Reshaping a minibinder against a carboxymuconolactone decarboxylase-like protein

The starting design is a 65-residue minibinder whose first, second and fourth helices lie against the target, a carboxymuconolactone decarboxylase-like domain-containing protein from unclassified Acidobacteriota. Every structure and binding effect here is a model prediction, and none is an experimental finding.

Target sequence: MDTSVRTLPAEPPEDTVARPPRPWQRLGSRYPSVVAAYDVLSEACRDAGPLDESAVALVKLAISIGAGADRTVHIHCKKALRAGVDPDALRQVALIALPTIGLPASLDALRWVDETIQETLGSPLRP

Starting binder: SLLAVYLSPLGAKIKKKAIEEKGDEGAYIFNKAVERAANEELDDDSEEARRVNDAIEEIAFEILF

Here is the predicted structure of the unmutated complex.
């Protein structure tokens, strides 16, 4: 009569999580020289001039904001915070982008930056 | 092959990062990933293989971006 026993505690919707994608491993498996070359290129670009670690992190954050790339905005904010960059400087990067990329994109960027600041500095989880 | 990546300088970066973040567990994860790549077990779908491969994927993303 009562079939509600099938209700497990709310399972999160798993439209992409049942088998998480591993795009880097798939790329490396099929095209290992491409992955290796990308790493060499990235190192060469980093070494090409005098920008220090925090400056590079801010540049990469700005590029990610301009691209609208949520995941890379979080990554570069986290790297910048680990390098000791003031969180208000990260917010300023999103504001500097505003006249160039427009208000909707800048509000997204501010949200992603603030999320990362909270996760990295306000969370009890260790880095 | 993915083995070639793990044996390259990028592989050394991944190993170092894994150990920095996870200690001995990071070393285990990396060594296991190398073993699976060497044995061509890349499609292995066991629970342990998923755990190892997901951890390596996240570490690689942090290094490359």
């Amino acid at each position: 009569m009562d079939t509600s026993v099938r209700t497990l505690p709310a399972e999160p919707p798993e439209d992409t999580v049942a088998r998480p994608p591993r795009p880097w491993q798939r790329l490396g498996s099929r095209y290992p020289s491409v992955v290796a070359a990308y790493d060499v290129l990235s190192e060469a670009c980093r070494d090409a001039g005098p920008l220090d670690e925090s400056a590079v992190a801010l540049v990469k954050l700005a590029i990610s904001i301009g691209a609208g790339a949520d995941r890379t905005v979080h990554i570069h904010c986290k790297k910048a915070l680990r390098a000791g960059v003031d969180p208000d400087a990260l917010r300023q990067v999103a504001l500097i982008a505003l006249p160039t990329i427009g208000l909707p994109a800048s509000l997204d960027a501010l949200r992603w930056v603030d999320e990362t600041i909270q996760e990295t500095l306000g969370s009890p989880l260790r880095p | 092959s993915l083995l070639a990546v793990y044996l390259s300088p990028l592989g050394a970066k991944i190993k170092k990062k894994a150990i920095e973040e996870k200690g001995d567990e990071g070393a285990y994860i990396f060594n296991k990933a190398v073993e699976r790549a060497a044995n061509e077990e890349l499609d292995d779908d066991s629970e342990e293989a998923r755990r190892v491969n997901d951890a390596i994927e996240e570490i690689a993303f942090e290094i490359l971006f």

The binder's Leu2, Val5, Tyr6, Ile14, Glu57, Ala60, Phe61 and Leu64 gather around the target's Trp24. Nearby, binder Lys13 pairs with target Asp39 and Glu43, while binder Asp45 and Asp54 pair with target Arg19 and Arg22, respectively. Each round makes substitutions in the incumbent, the best design so far, and compares the variant with it.

Round 1 puts valine in place of Ile14, glutamate in place of Asp45, lysine in place of Glu57 and proline in place of Ala60. Ile14, Glu57 and Ala60 all touch the target's Trp24, Glu57 also hydrogen-bonds to its backbone and to Gln25, and Asp45 pairs with target Arg19. Against the incumbent, this is predicted to be a far poorer binder, with no reliable placement on the target. Proline disrupts helices and lysine brings positive charge near the target's Arg22, but neither can be blamed alone.

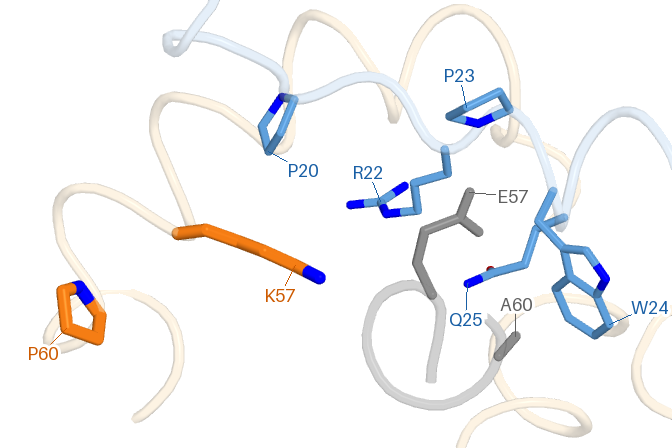
Lys57 and Pro60 overlaid on the earlier pose near target Arg22, Trp24 and Gln25, with old side chains gray, new ones orange and target residues blue. Here and below, any dashes link polar atoms that lie close in one sampled model; the text goes by what most predictions agree on, which may be fewer bonds.

Round 2 tries arginine in place of Ile14, which rests on the target's Trp24, and asparagine in place of Asp54, the partner of target Arg22. Computed affinity declines sharply, and the pose becomes uncertain. Adding charge at a hydrophobic contact and removing it from a salt bridge could each be costly.

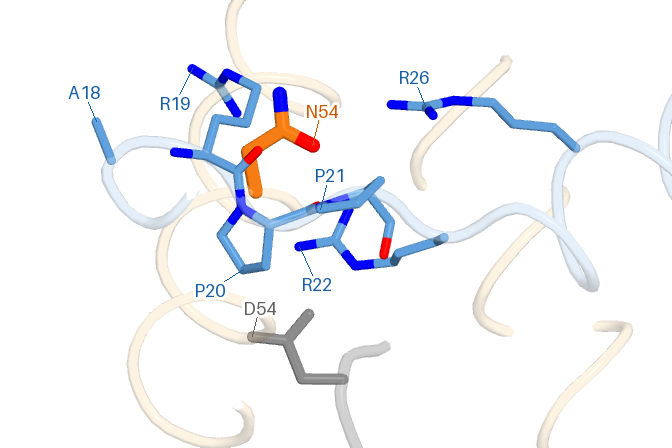
Asparagine in place of Asp54, overlaid on the earlier pose near target Arg19 and Arg22.

Round 3 brings phenylalanine in place of Asp54 and tyrosine in place of Glu57, two acids that contact the target's Arg22. Modelled binding suffers badly, with no convincing complex. Bulky rings probably cannot replace the charge and hydrogen bonds that these acids offer.

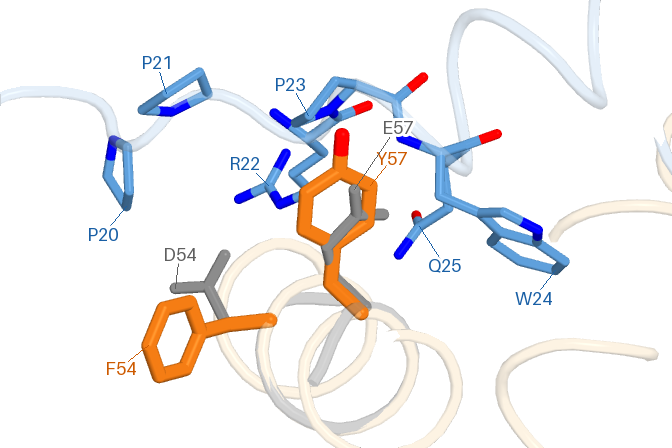
Phe54 and Tyr57 overlaid on the earlier pose beside target Arg22, Trp24 and Gln25.

Round 4 has serine in place of Asp43, a loop residue with no steady target contact, and methionine in place of Phe61, which lies against the target's Pro23, Trp24 and Arg71. The variant is predicted to bind more tightly and becomes the incumbent. Met61 keeps the Trp24 and Arg71 contacts, Ser43 has no steady partner, and binder Asp44 gains a salt bridge to target Arg22. Flexible methionine may fit better, or the loop may sit more favorably; this round cannot separate the two.

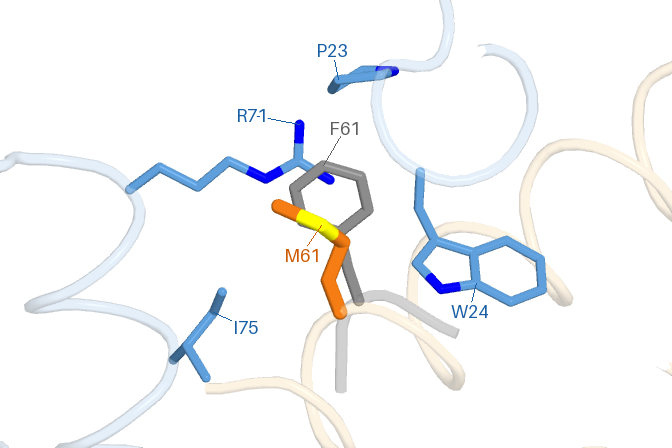
Methionine in place of Phe61, with target Pro23, Trp24 and Arg71.

Round 5 places leucine at Ile63, which grazes the target's Asp39, and glutamate at Leu64, which nestles against target Trp24 and Tyr38. The pair is predicted to weaken binding greatly, and no clear pose emerges. An acid in an aromatic patch is the likelier culprit, though it is not tested alone.

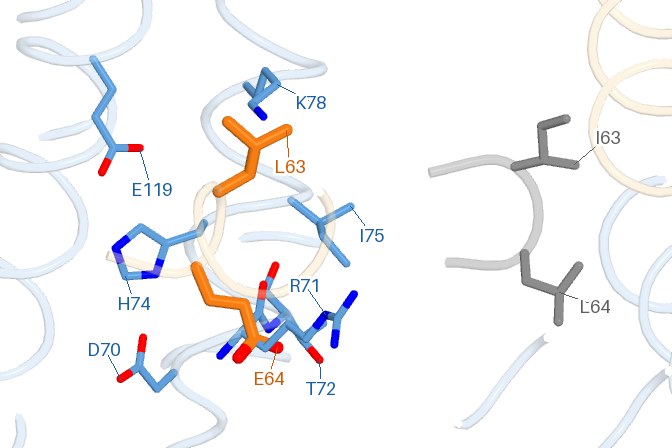
Leu63 and Glu64 overlaid on the earlier pose, with target Arg71, Thr72 and Ile75.

Round 6 tests tryptophan in place of Ile56, which only brushes the target's Trp24 and Gln25. The prediction is a poorer binder than the incumbent. The new ring packs against both, and binder Phe65 also reaches Trp24, but Leu2, Val5 and Tyr6 lose their hold on it. The extra bulk seems to displace the first helix's contacts.

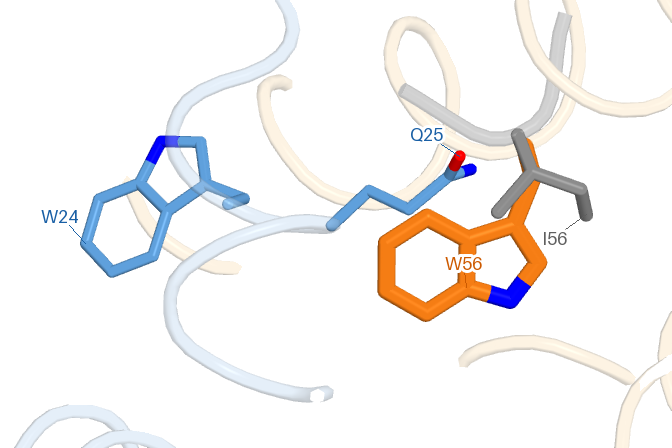
Tryptophan in place of Ile56, with target Trp24 and Gln25.

Round 7 combines phenylalanine in place of both Leu2 and Leu10, isoleucine in place of Leu64 and asparagine in place of Phe65. On the target, Leu2 covers Trp24, Gln25, Gly28 and Ser29, Leu10 meets Val35 and Asp39, Leu64 meets Trp24 and Tyr38, and Phe65 lies on Thr72 and Ile75. This is predicted to leave a much poorer binder with no dependable pose. So many packing surfaces change shape that the cause stays open.

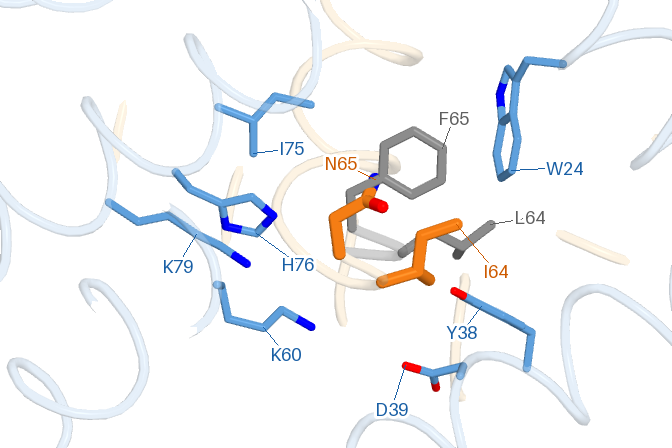
Ile64 and Asn65, with target Trp24, Tyr38, Lys60 and Ile75.

Round 8 puts lysine in place of Leu2, methionine in place of Leu10, arginine in place of Glu47 and isoleucine in place of Glu58. The leucines pack as just described, Glu47 sits near the target's like-charged Glu14, and Glu58 pairs with target Lys78. Computed affinity falls steeply, and the binder's position is unresolved. Any relief of repulsion at position 47 may be swamped by disturbed packing and the removal of Glu58's charge.

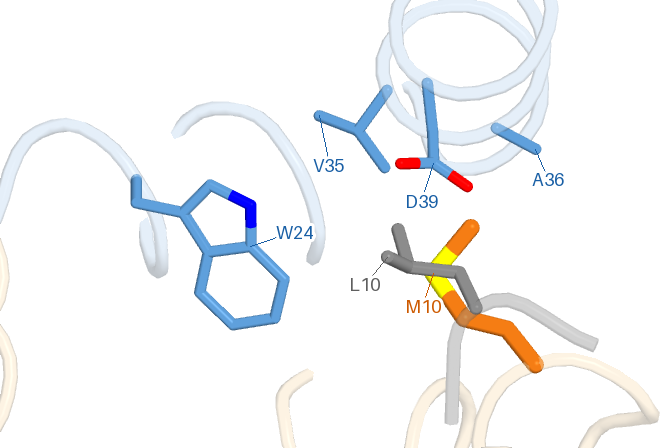
Methionine in place of Leu10, overlaid on the earlier pose near target Val35 and Asp39.

Round 9 tries tryptophan in place of Ile14, glutamine in place of Asp44, tyrosine in place of Arg50 and isoleucine in place of Glu57. Ile14 and Glu57 touch the target's Trp24, while Asp44 and Arg50 form salt bridges with its Arg22 and Glu14, respectively. Predicted binding suffers heavily, leaving no trustworthy pose. Stripping so many polar partners from a charged surface is a plausible cause.

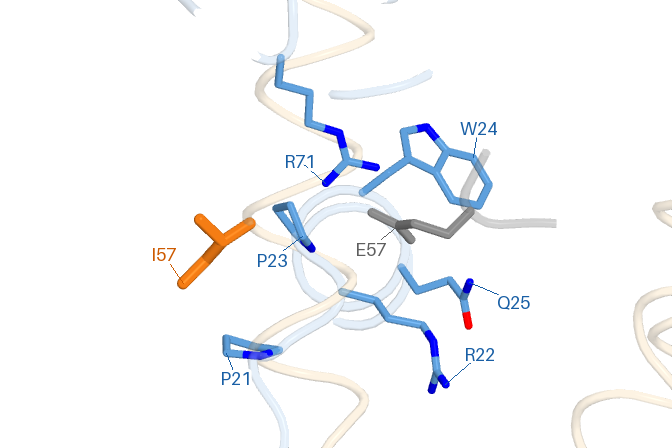
Isoleucine in place of Glu57, overlaid on the earlier pose near target Arg22, Trp24 and Gln25.

Round 10 uses asparagine in place of Glu21, tryptophan in place of Glu57, threonine in place of Ala60 and glutamate in place of Phe65. Glu21 pairs with the target's Arg82, Glu57 and Ala60 flank its Trp24, and Phe65 covers its Thr72 and Ile75. The variant is expected to bind far more loosely and cannot be placed with confidence. Every replacement of Glu57 so far has fared this way, suggesting that its polar contacts matter, although other substitutions always came along.

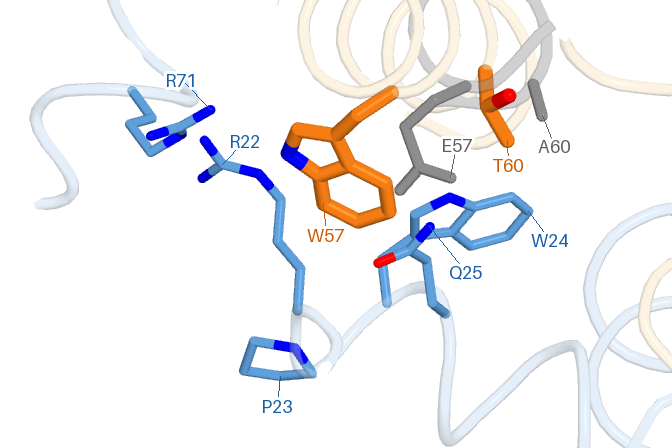
Trp57 and Thr60, with target Arg22, Trp24, Gln25 and Arg71.

Round 11 has glutamine in place of Leu2, leucine in place of Asp54, alanine in place of Ile56 and phenylalanine in place of Leu64. Both original leucines press on the target's Trp24, Ile56 skims it, and Asp54 pairs with target Arg19 and Arg22. The set is predicted to weaken binding severely, without a settled pose. Positions 2, 54 and 64 have each featured in earlier large losses, and any could contribute.

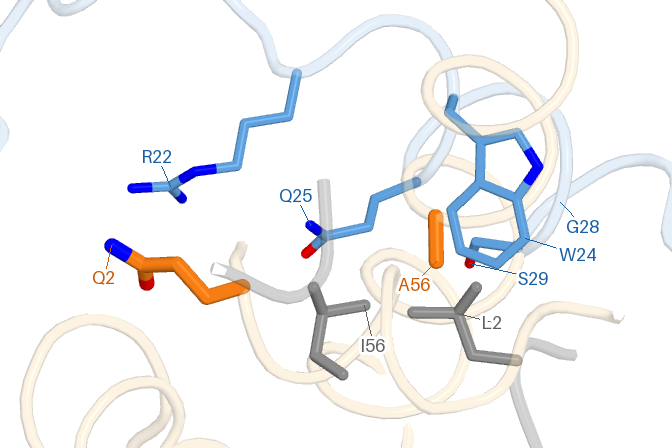
Gln2 and Ala56 overlaid on the earlier pose near target Trp24, Gln25 and Gly28.

Round 12 tests glutamate in place of Ala12, which has no steady contact with the target. Predicted binding is on par with the incumbent, which stays. Glu12 finds no partner either, and although binder Lys13 is no longer close to the target's like-charged Arg46, no benefit shows.

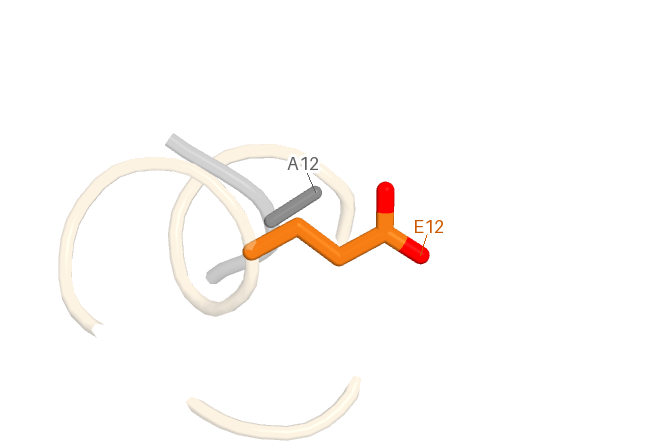
Glutamate in place of Ala12, with no target residue close enough to draw.

Round 13 puts serine in place of Lys13, which forms salt bridges with the target's Asp39 and Glu43 and lies near its Arg46. This is predicted to make a far poorer binder, with no credible pose. Here a single substitution is responsible. Serine is short and neutral, so the acidic pair probably needs a long, positive partner.

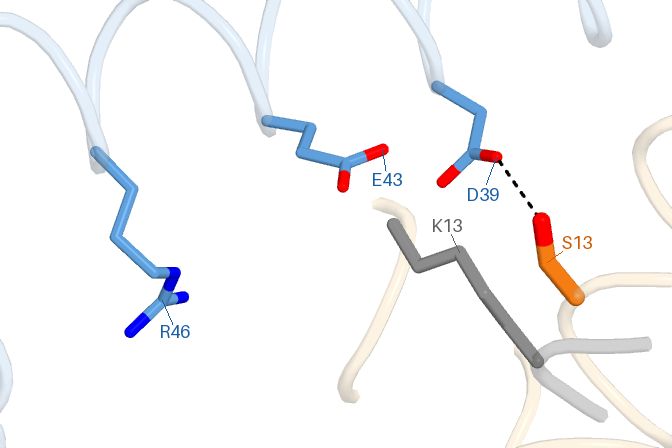
Serine in place of Lys13, with target Asp39, Glu43 and Arg46.

Round 14 brings arginine in place of that same Lys13, phenylalanine in place of Tyr6, and isoleucine in place of both Val5 and Ala60. The last three all touch the target's Trp24, and Val5 also meets its Gly28, Pro32 and Val35. Computed affinity is about level, so the incumbent stays. Arg13 keeps both salt bridges, consistent with a need for positive charge. Ile60 packs on Trp24 while Ile5 leaves it and Phe6 only grazes it, so gains and losses may cancel.

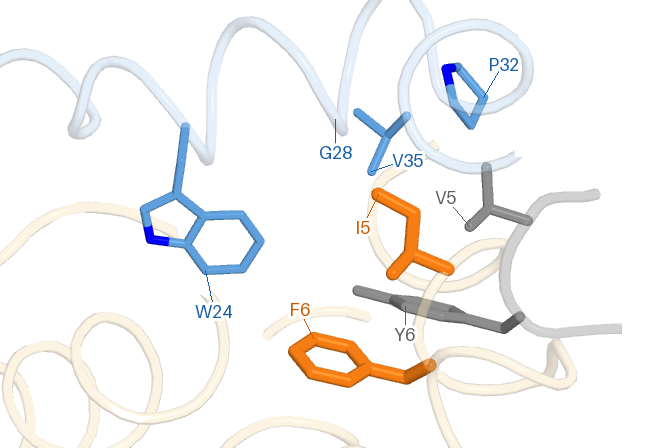
Ile5 and Phe6, with target Trp24, Gly28, Pro32 and Val35.

Round 15 combines glutamate in place of Ala4, tyrosine in place of Lys22, alanine in place of Val34 and leucine in place of Phe65. Ala4 touches the target's Pro32, Lys22 and Val34 have no steady partners, and Phe65 packs on target Thr72 and Ile75, its backbone hydrogen-bonded to target Lys60. Modelled binding improves, and all four carry forward. Glu4 still touches Pro32, while Leu65 keeps the hydrogen bond but gives up the packing. Binder Leu42 now engages target Pro21 and Gln25, and binder Val5 and Ile14 leave Trp24. Similar shifts brought no gain in round 14, so the contacts do not readily explain this one.

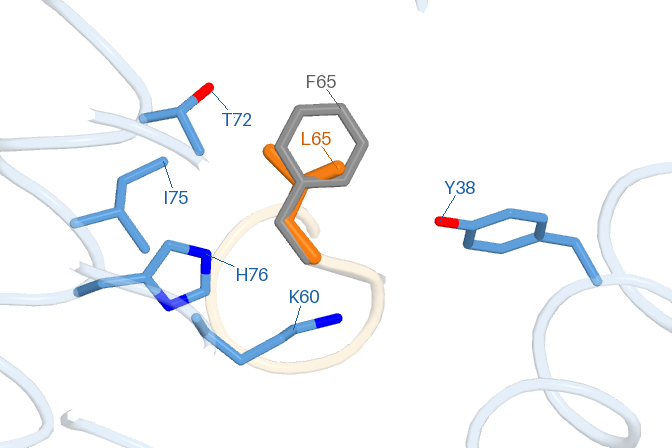
Leucine in place of Phe65, with target Lys60, Thr72 and Ile75.

Round 16 tries valine in place of Ala60, which sits against the target's Trp24. The variant is predicted to bind more tightly and takes over as the incumbent. Val60 keeps that contact, while binder Glu57 stops packing on target Arg22. A somewhat larger hydrophobic side chain probably fills the space beside the ring better.

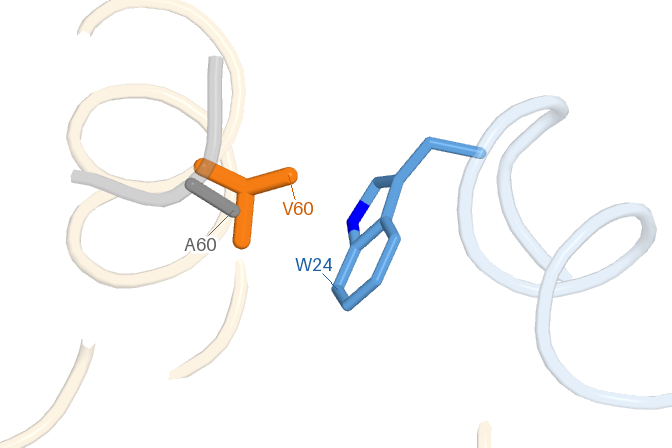
Valine in place of Ala60, with target Trp24.

Round 17 has alanine in place of Glu21, the partner of the target's Arg82, and leucine in place of Arg50, which now only brushes target Arg22. Binding is predicted to be essentially unchanged, and neither is kept. Ala21 loses the salt bridge and Leu50 stays marginal, suggesting that this ion pair adds little, unless the two effects offset each other.

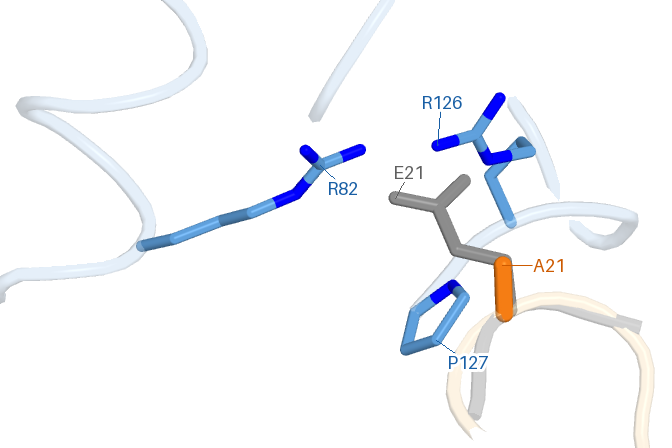
Alanine in place of Glu21, with target Arg82, Arg126 and Pro127.

Round 18 tests alanine in place of Leu42, a loop residue lying against the target's Pro21 and Gln25. The prediction is a poorer binder than the incumbent. Ala42 keeps the Pro21 contact and a backbone hydrogen bond to Gln25, but no longer packs on Gln25. Binder Ser43 also loses a hydrogen bond to the backbone of target Arg19, so leucine's bulk may help seat the loop.

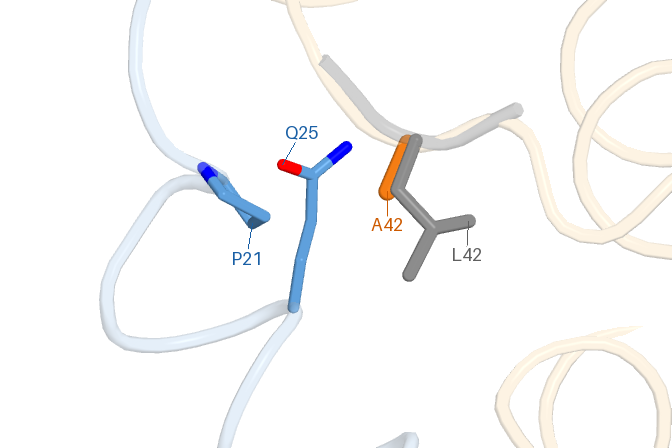
Alanine in place of Leu42, with the old binder overlaid on the new pose near target Pro21 and Gln25.

Round 19 puts isoleucine in place of Val60, next to the target's Trp24. Predicted binding is about the same, and valine stays. Ile60 packs on the same ring, and its extra carbon apparently adds nothing.

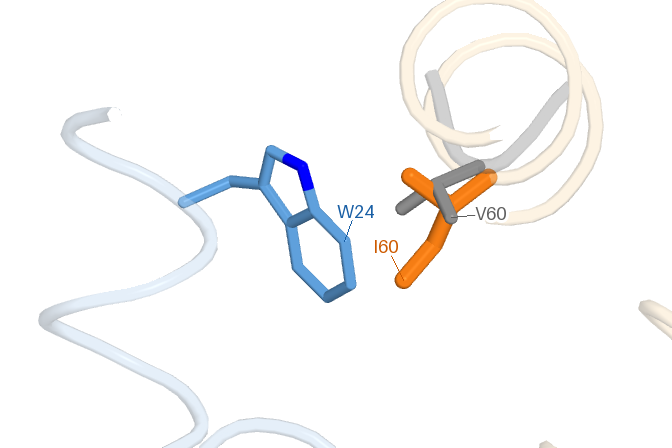
Isoleucine in place of Val60, with target Trp24.

The best design overall comes from round 16 and carries Glu4, Tyr22, Ala34, Ser43, Val60, Met61 and Leu65. It is predicted to bind far better than the starting design, with a confidently modelled interface.

Final binder: SLLEVYLSPLGAKIKKKAIEEYGDEGAYIFNKAAERAANEELSDDSEEARRVNDAIEEIVMEILL

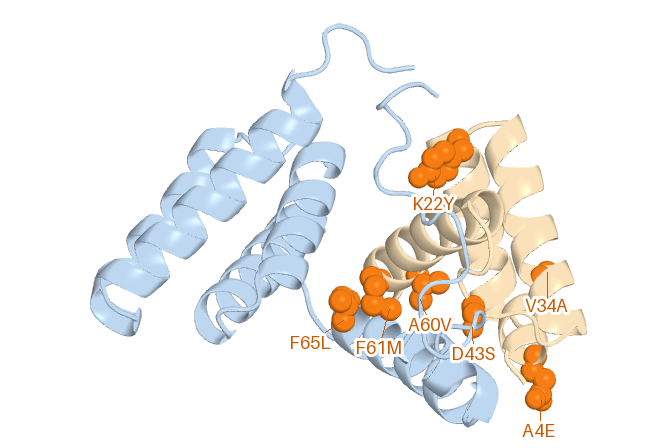
The final complex, with the target pale blue, the binder pale orange and side chains that differ from the start as orange spheres.

The predictions favor a close hydrophobic fit around the target's Trp24, supplied by binder Leu2, Tyr6, Ile56, Val60 and Met61. Valine or isoleucine suits position 60, whereas tryptophan at 56 appears too large. Leu64 covers target Tyr38, and Leu42 is preferred over alanine against target Pro21 and Gln25.

They also favor complementary charges around that core. Binder position 13 wants a long, positive side chain facing target Asp39 and Glu43. Binder Asp44, Asp54 and Glu57 all pair with target Arg22 in the final model, and Glu57 also reaches Arg71. Positions 12, 21 and 50 look more forgiving.

The changes to avoid are a short, neutral residue at 13, crowding beside Trp24 and trimming Leu42. Replacing the acids at 54 and 57 or the leucines at 2, 10 and 64 also looks risky, though those predicted losses come only from combined substitutions.